Editing a minibinder against UPF0235 protein A3840_02065

The target is UPF0235 protein A3840_02065 from Alphaproteobacteria.

Target sequence: MQASGLILHVRVTPNAGRDAIMGVESRDDGTSVLRVRVAAVPDKGKANAALMALLARALDVPKSSLSLVSGETGRIKALAVKGDADLLAARARALA

Starting binder sequence: SLEEEMERLIEELSKKAVEDLKRSIFLSEDFERLYKNFLRVVRKFPDKEEFARRFRERLIKRLKENGYKGFVEKFGKDIDKLLKEAVEEVKR

Computed backbone of the complex, before any changes:
């Protein structure tokens, strides 16, 4: 059995004026990251929680569908999003 | 020797899996690629369970070293199942 869903790569700016998804940024290695701003303070626990809440709302999935799989303490993070991969990919592309 | 070849392939496969994850978008593609790559290699060895055990240990260690402890926590059982399925497939 294979897990279904996406890996989302995000760049997080904490302590922003408000929570917002800013669009997709292309990186030098050919990959892309979703730029996200959160109002929460840079305490990694609070910013990470705010990030996951924002993305769950934006993707219209339960927060329990999201897991931080990399980047606990870094600005570049990877989140696994469980669910129908094609549906989630369409929703994620709409955020770009 | 067989031991040296086993160790070399374990390092190669585990390194590849982590590099693939760093660029990953679709979870199913990551798991499919891991399965196919592992399946191709494990059939070469007589003690397939031992190869799988050592590969699993090295993959988990490499994932943690590369900041993917969260991935291990979330998907460790999926990895276990995938490796078991591959061993059973090649033994048929």
């Amino acid at each position: 059995m294979q897990a279904s869903g996406l890996i989302l790569h995000v760049r997080v700016t904490p302590n922003a004026g408000r929570d917002a998804i800013m669009g997709v940024e292309s990186r030098d290695d050919g990959t892309s990251v979703l730029r996200v701003r959160v109002a929460a303070v840079p305490d990694k626990g609070k910013a990470n929680a705010a990030l996951m809440a924002l993305l769950a709302r934006a993707l219209d999935v339960p927060k329990s569908s999201l897991s931080l799989v990399s980047g606990e303490t870094g600005r570049i993070k990877a989140l696994a999003v469980k669910g129908d991969a094609d549906l989630l990919a369409a929703r994620a592309r709409a955020l770009a | 020797s067989l031991e040296e070849e086993m160790e070399r392939l374990i390092e190669e496969l585990s390194k590849k899996a982590v590099e693939d994850l760093k660029r990953s978008i679709f979870l199913s593609e990551d798991f499919e690629r891991l399965y196919k790559n592992f399946l191709r290699v494990v059939r070469k060895f007589p003690d397939k369970e031992e190869f799988a055990r050592r590969f699993r240990e090295r993959l988990i260690k490499r994932l943690k070293e590369n900041g993917y402890k969260g991935f291990v926590e979330k998907f460790g059982k999926d990895i276990d199942k995938l490796l078991k399925e591959a061993v059973e497939e090649v033994k048929r």

Nothing here is measured experimentally; all structures and binding effects are computational predictions.

Round 1 applies S24->T/F31->Y to the starting binder, the first reference, and predicted affinity is lower. In the reference, loop residue S24 rests on target I7 and makes a backbone hydrogen bond to target H9, while F31 in helix 2 covers target Q2 and A3. The edits add a branch and a hydroxyl, respectively, but the variant has no reliable pose to show which matters.

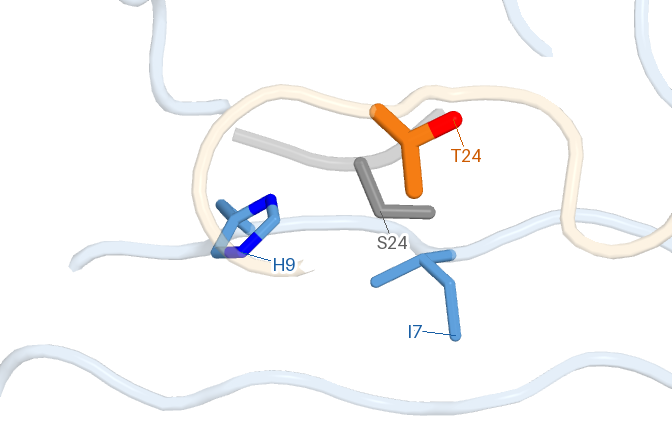
S24->T beside target I7 and H9, with the old side chain gray, the new one orange and target residues blue. The close-ups each come from a single predicted structure, whose polar contacts are dashed; the description keeps to bonds found in a majority of the models.

Round 2, S24->M/E32->L, gives a large predicted loss. Methionine puts a much longer side chain near target I7 and H9, and leucine removes a helix 2 charge that only grazes target Q2. The binder cannot be placed with confidence. Position 24 may have little spare room, although neither round changes it alone.

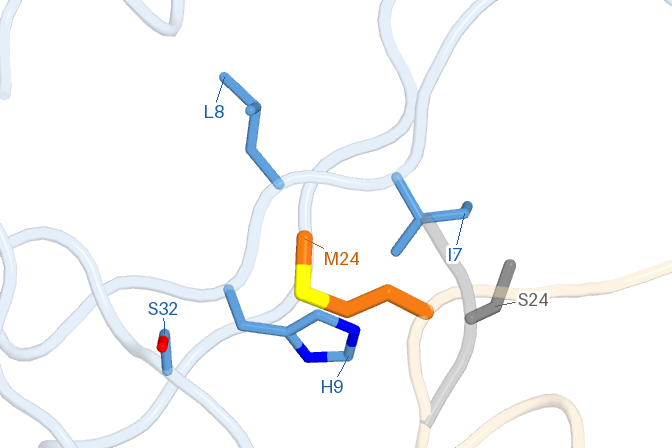
S24->M overlaid on the reference pose, near target I7, L8, H9 and S32.

Round 3 tries Y68->H/E85->V, both in helix 4, and the modelled interface deteriorates sharply. Y68 lies against target S70 in the reference, whereas E85 hardly reaches target M1. The smaller, more polar ring at 68 is therefore the likelier cause, but the edits come together and the new pose is uncertain.

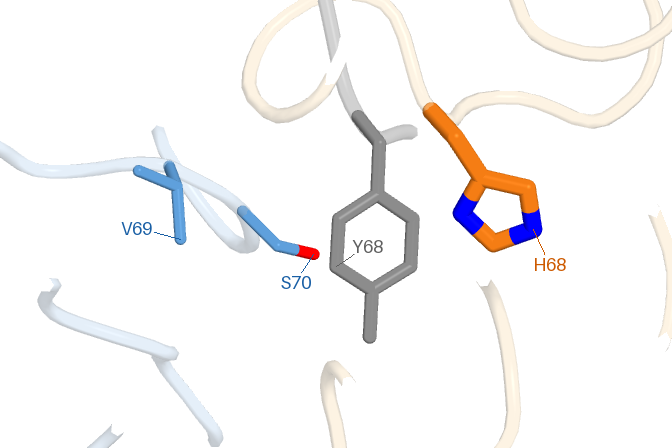
Y68->H overlaid on the reference pose, beside target V69 and S70.

In round 4, F71->H is predicted to destabilize the complex greatly. F71, in helix 4, both packs against target V69 and shares a backbone hydrogen bond with it. Histidine has the same backbone groups, yet no dependable pose emerges, which suggests that the valine needs a nonpolar partner.

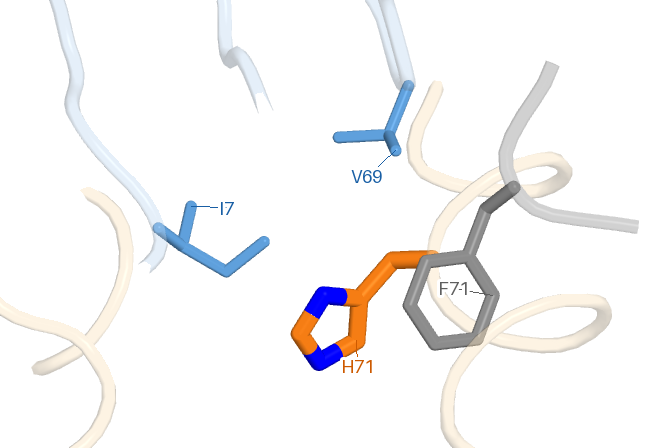
F71->H with target I7 and V69.

Round 5 combines D30->N/Y68->H and underperforms badly in silico. D30, in helix 2, only brushes target I7, and asparagine keeps its shape while removing its charge. Binding geometry is again unresolved. Histidine next to target S70 is the feature shared with round 3, which adds to the suspicion on position 68 without isolating it.

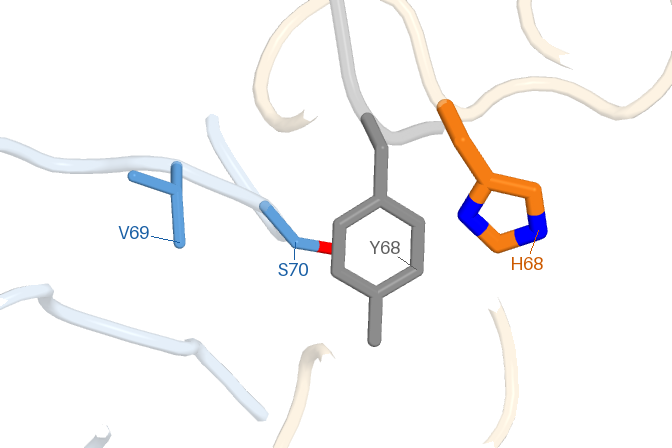
Y68->H superimposed on the reference pose, with target V69 and S70.

With L27->E in round 6, predicted affinity is far lower. L27, in helix 2, sits against target A3, G5 and I7, and its backbone pairs with that of G5. The glutamate variant finds no convincing placement, plausibly because this largely nonpolar patch cannot compensate for burying a charge.

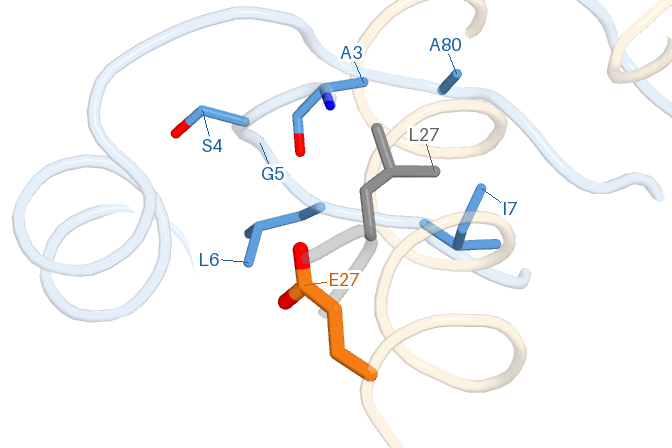
L27->E overlaid on the reference pose, among target A3, G5, L6, I7 and A80.

Round 7 makes F75->G in helix 4, and the predicted loss is large. The reference ring covers target A3 and A80, and without it the pose is uncertain. Glycine removes the hydrophobic side chain and also tends to loosen helices, so both effects may contribute. The starting design is still the reference.

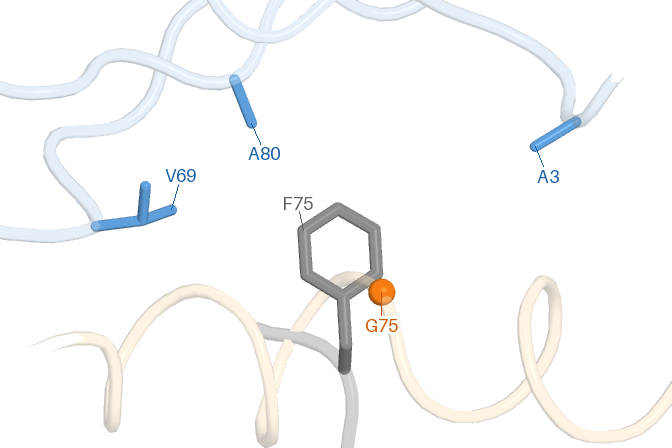
F75->G near target A3, V69 and A80.

Round 8 makes K74->V in helix 4, and predicted affinity is higher. K74 hydrogen-bonds to target S67 and packs against it and target K82, bringing like charges close together. V74 gives up the hydrogen bond and the K82 contact but still touches S67. Elsewhere, binder K22 gains a backbone hydrogen bond to target H9. Relief of charge repulsion probably outweighs the lost bond. This variant becomes the reference.

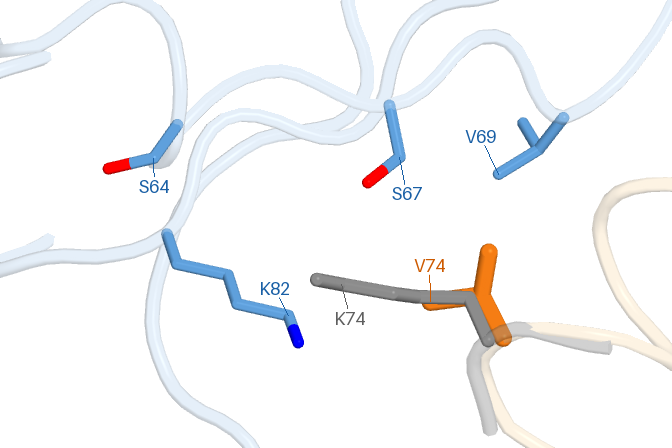
K74->V with target S64, S67, V69 and K82.

In round 9, Y68->N makes the modelled interface deteriorate severely. A short amide replaces the ring lying on target S70, and no trustworthy pose remains. This edit isolates position 68, and suggests that the tyrosine supplies reach and packing surface that a smaller polar group cannot.

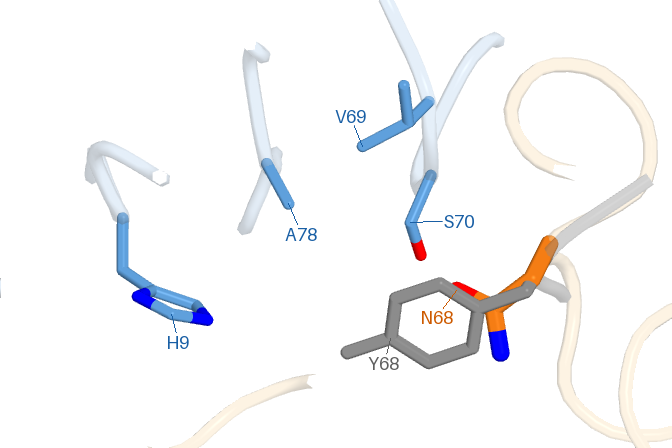
Y68->N overlaid on the reference pose, near target H9, V69, S70 and A78.

Round 10, R23->K/F71->D, is predicted to destabilize the complex strongly. R23, in helix 1, hydrogen-bonds to the backbone of target D29 and leans on target T31. Lysine keeps its charge but lacks its forked set of hydrogen-bond donors. Aspartate at 71 offers a charge to nonpolar target V69, a likely problem given round 4, although the paired edits and doubtful pose leave the blame unsettled.

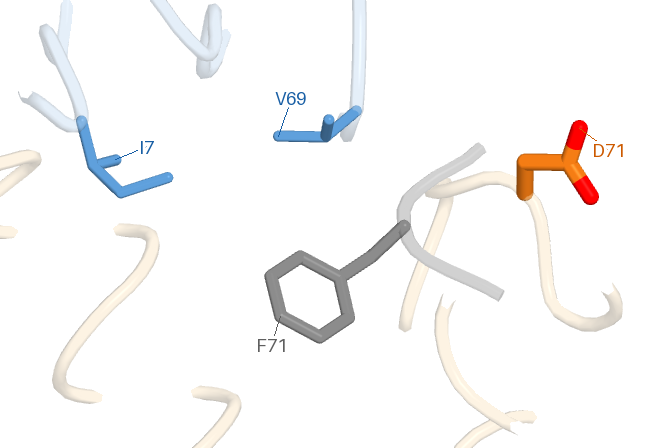
F71->D overlaid on the reference pose, beside target I7 and V69.

Round 11, I25->F/F75->Y, brings a large predicted gain. Loop residue I25 contributes only a backbone hydrogen bond with target I7. F25 keeps that bond and lays its ring against target L6 and L8 on a strand and A89 and A92 on a helix. At 75, phenylalanine touches target A3, A80 and K82 in the reference, while tyrosine here retains only A80. Binder Y68 gains a hydrogen bond to target H9, and binder S24 loses its packing against target I7. Covering the hydrophobic patch between strand and helix is a plausible source of the gain, but neither edit is tested alone. Both enter the reference.

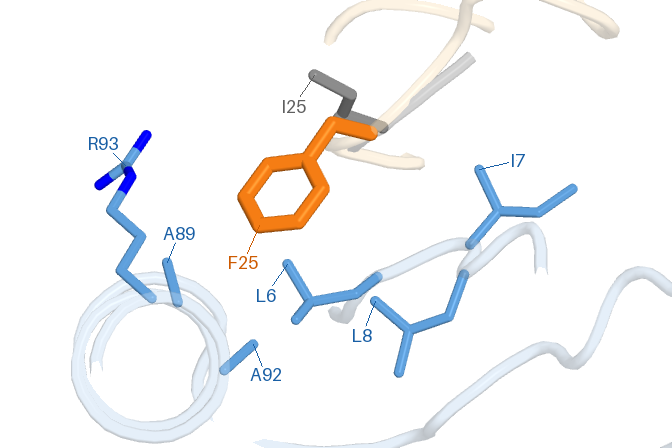
I25->F among target L6, I7, L8, A89, A92 and R93.

Round 12 tests L27->A, and predicted affinity falls steeply. In the current reference, the leucine spans target G5, L6 and I7 and keeps its backbone bond to G5. The alanine variant has no well-defined pose. Being nonpolar is apparently insufficient here, as a methyl group is probably too short to cover the strand.

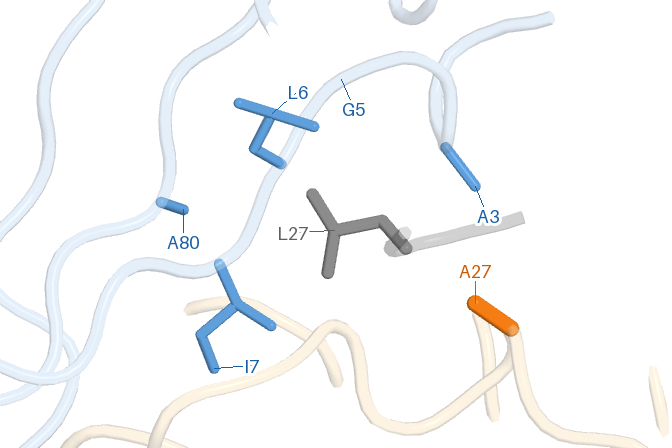
L27->A overlaid on the reference pose, with target A3, G5, L6, I7 and A80.

In round 13, F71->I underperforms the reference in silico. Isoleucine still packs against target V69, but the backbone hydrogen bond with that residue disappears. The loss is less severe than for the histidine and aspartate variants. Hydrophobicity may preserve the contact, while the phenyl ring's shape may better align the backbones.

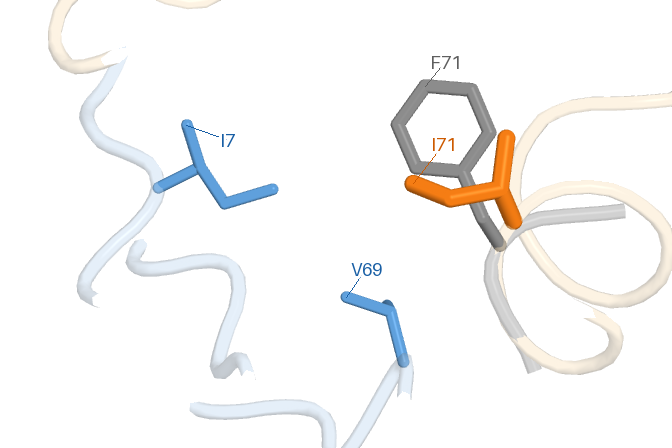
F71->I next to target I7 and V69.

Round 14 introduces S28->E/D30->Y in helix 2, and the pair is predicted to stabilize the complex. S28 shares a backbone hydrogen bond with target A3, whereas E28 only skims that residue. Neither aspartate nor tyrosine at 30 holds a lasting target contact. The contacts do not explain the gain. Both edits are carried into the reference.

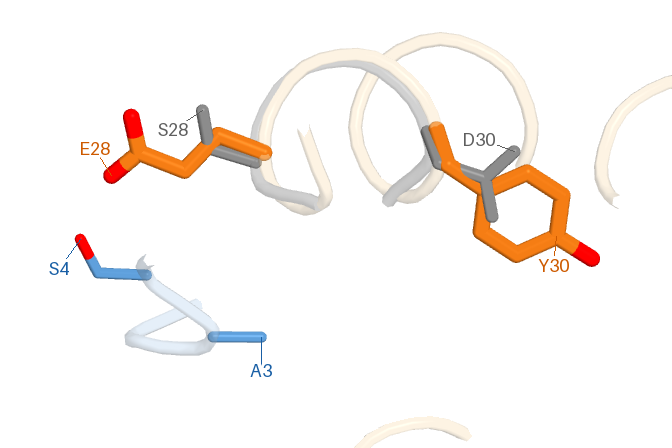
S28->E/D30->Y with target A3 and S4.

Round 15 introduces L21->Y/L82->F, for a large predicted loss. L21 in helix 1 rests on target I7, and L82 in helix 4 on target M1. Both become bulkier aromatics, and the binder's placement turns uncertain. Crowding at either site, or a hydroxyl next to the isoleucine, could be responsible.

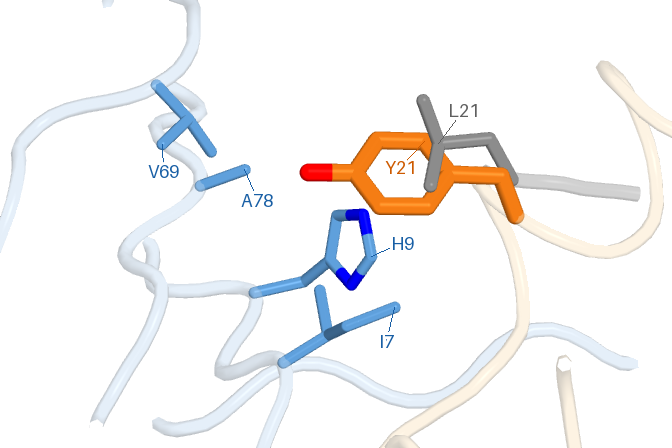
L21->Y near target I7, H9, V69 and A78.

For R23->E/Y68->I in round 16, predicted affinity is much lower. Glutamate cannot donate the arginine's hydrogen bond to the target D29 backbone, and it brings negative charge near that acidic residue. Isoleucine lacks the tyrosine's ring and hydroxyl, at a position that packs against target S70 and bonds to target H9. No credible pose results, and either edit could account for it.

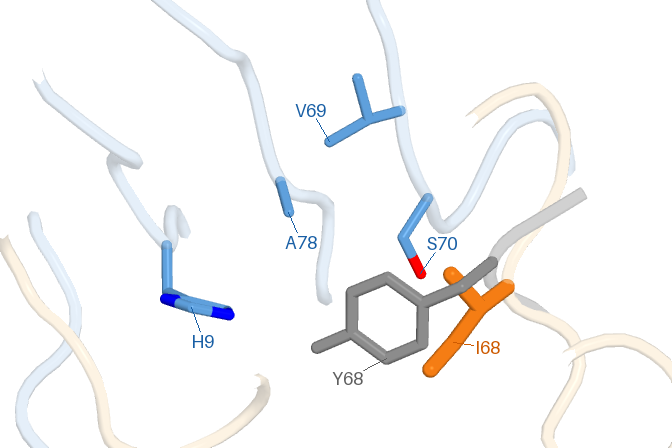
Y68->I overlaid on the reference pose, near target H9, V69, S70 and A78.

Round 17 tries L27->H, and the modelled interface deteriorates greatly. The leucine's packing along target G5, L6 and I7 is gone, and the backbone at 27 pairs with I7 instead of G5. Binder R23 loses its bond to target D29, while binder F25 regains a contact with target A92 that the reference no longer shows. The polar ring seems to shift the binder along the target strand.

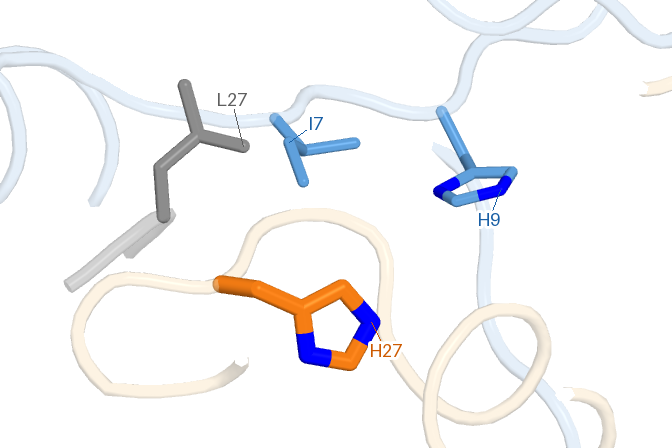
L27->H with target I7 and H9, the reference binder overlaid on the new pose.

Round 18, L27->F/L82->I, underperforms by a wide margin in silico. F27 keeps the leucine's backbone bond and packing partners and also reaches target A3 and A80. However, binder L21 comes away from target I7, and I82 scarcely meets target M1, which L82 packs against. The larger ring may prop neighbouring contacts apart, or the changed branching at 82 may be costly. Extra contacts at one position do not ensure a predicted gain, and the reference stands.

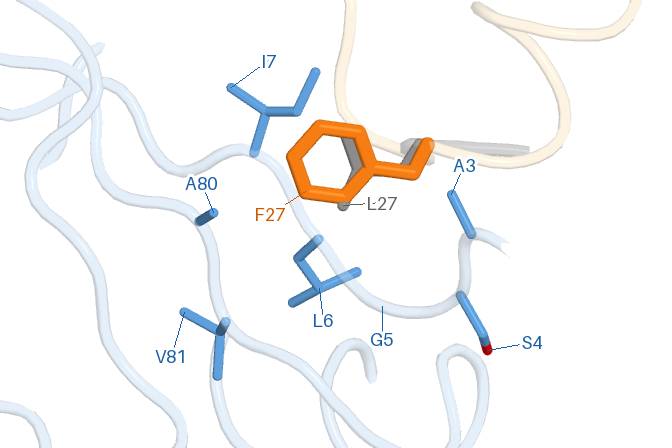
L27->F among target A3, G5, L6, I7, A80 and V81.

The best design is the reference from round 14, carrying I25->F/S28->E/D30->Y/K74->V/F75->Y. Its predicted affinity is far higher than that of the start, and its interface is modelled with confidence.

Final binder sequence: SLEEEMERLIEELSKKAVEDLKRSFFLEEYFERLYKNFLRVVRKFPDKEEFARRFRERLIKRLKENGYKGFVEVYGKDIDKLLKEAVEEVKR

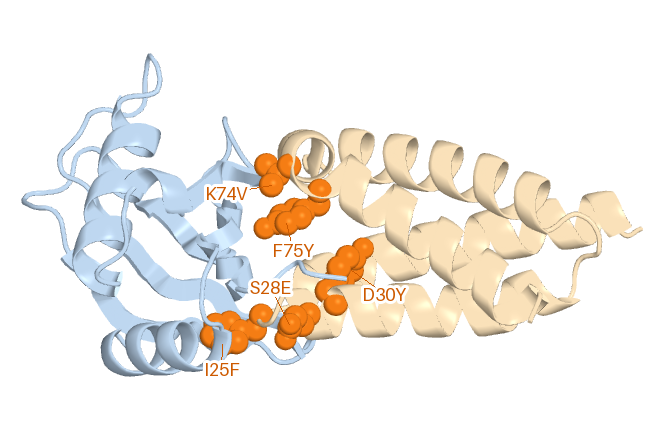
The whole final complex, with the target pale blue, the binder pale orange and side chains that differ from the start as orange spheres.

The predictions favor a binder that pairs its backbone with the target's strands and surrounds those bonds with well-fitted nonpolar side chains. Along target G5 to L8, binder positions 25 and 27 supply the backbone bonds. Leucine is preferred at 27 over the charged, polar, smaller and larger replacements tried, though the larger one came with another edit. F25, introduced together with Y75, joins the unedited F26 in covering the patch around target L6 and A89.

On binder helix 4, the models favor tyrosine at 68 for target H9 and S70, phenylalanine at 71 for target V69, and an aromatic ring at 75 for target A3 and A80. Position 74 does better with neutral valine, which rests on target V69 in the final model, than with lysine beside target K82. Binder L21, R23 and L82 appear worth keeping, as do E28 and Y30, though all this evidence comes from paired edits. The predictions argue against charged or polar side chains at 27 and 71, a smaller residue at 68, glycine at 75, and positive charge facing target K82.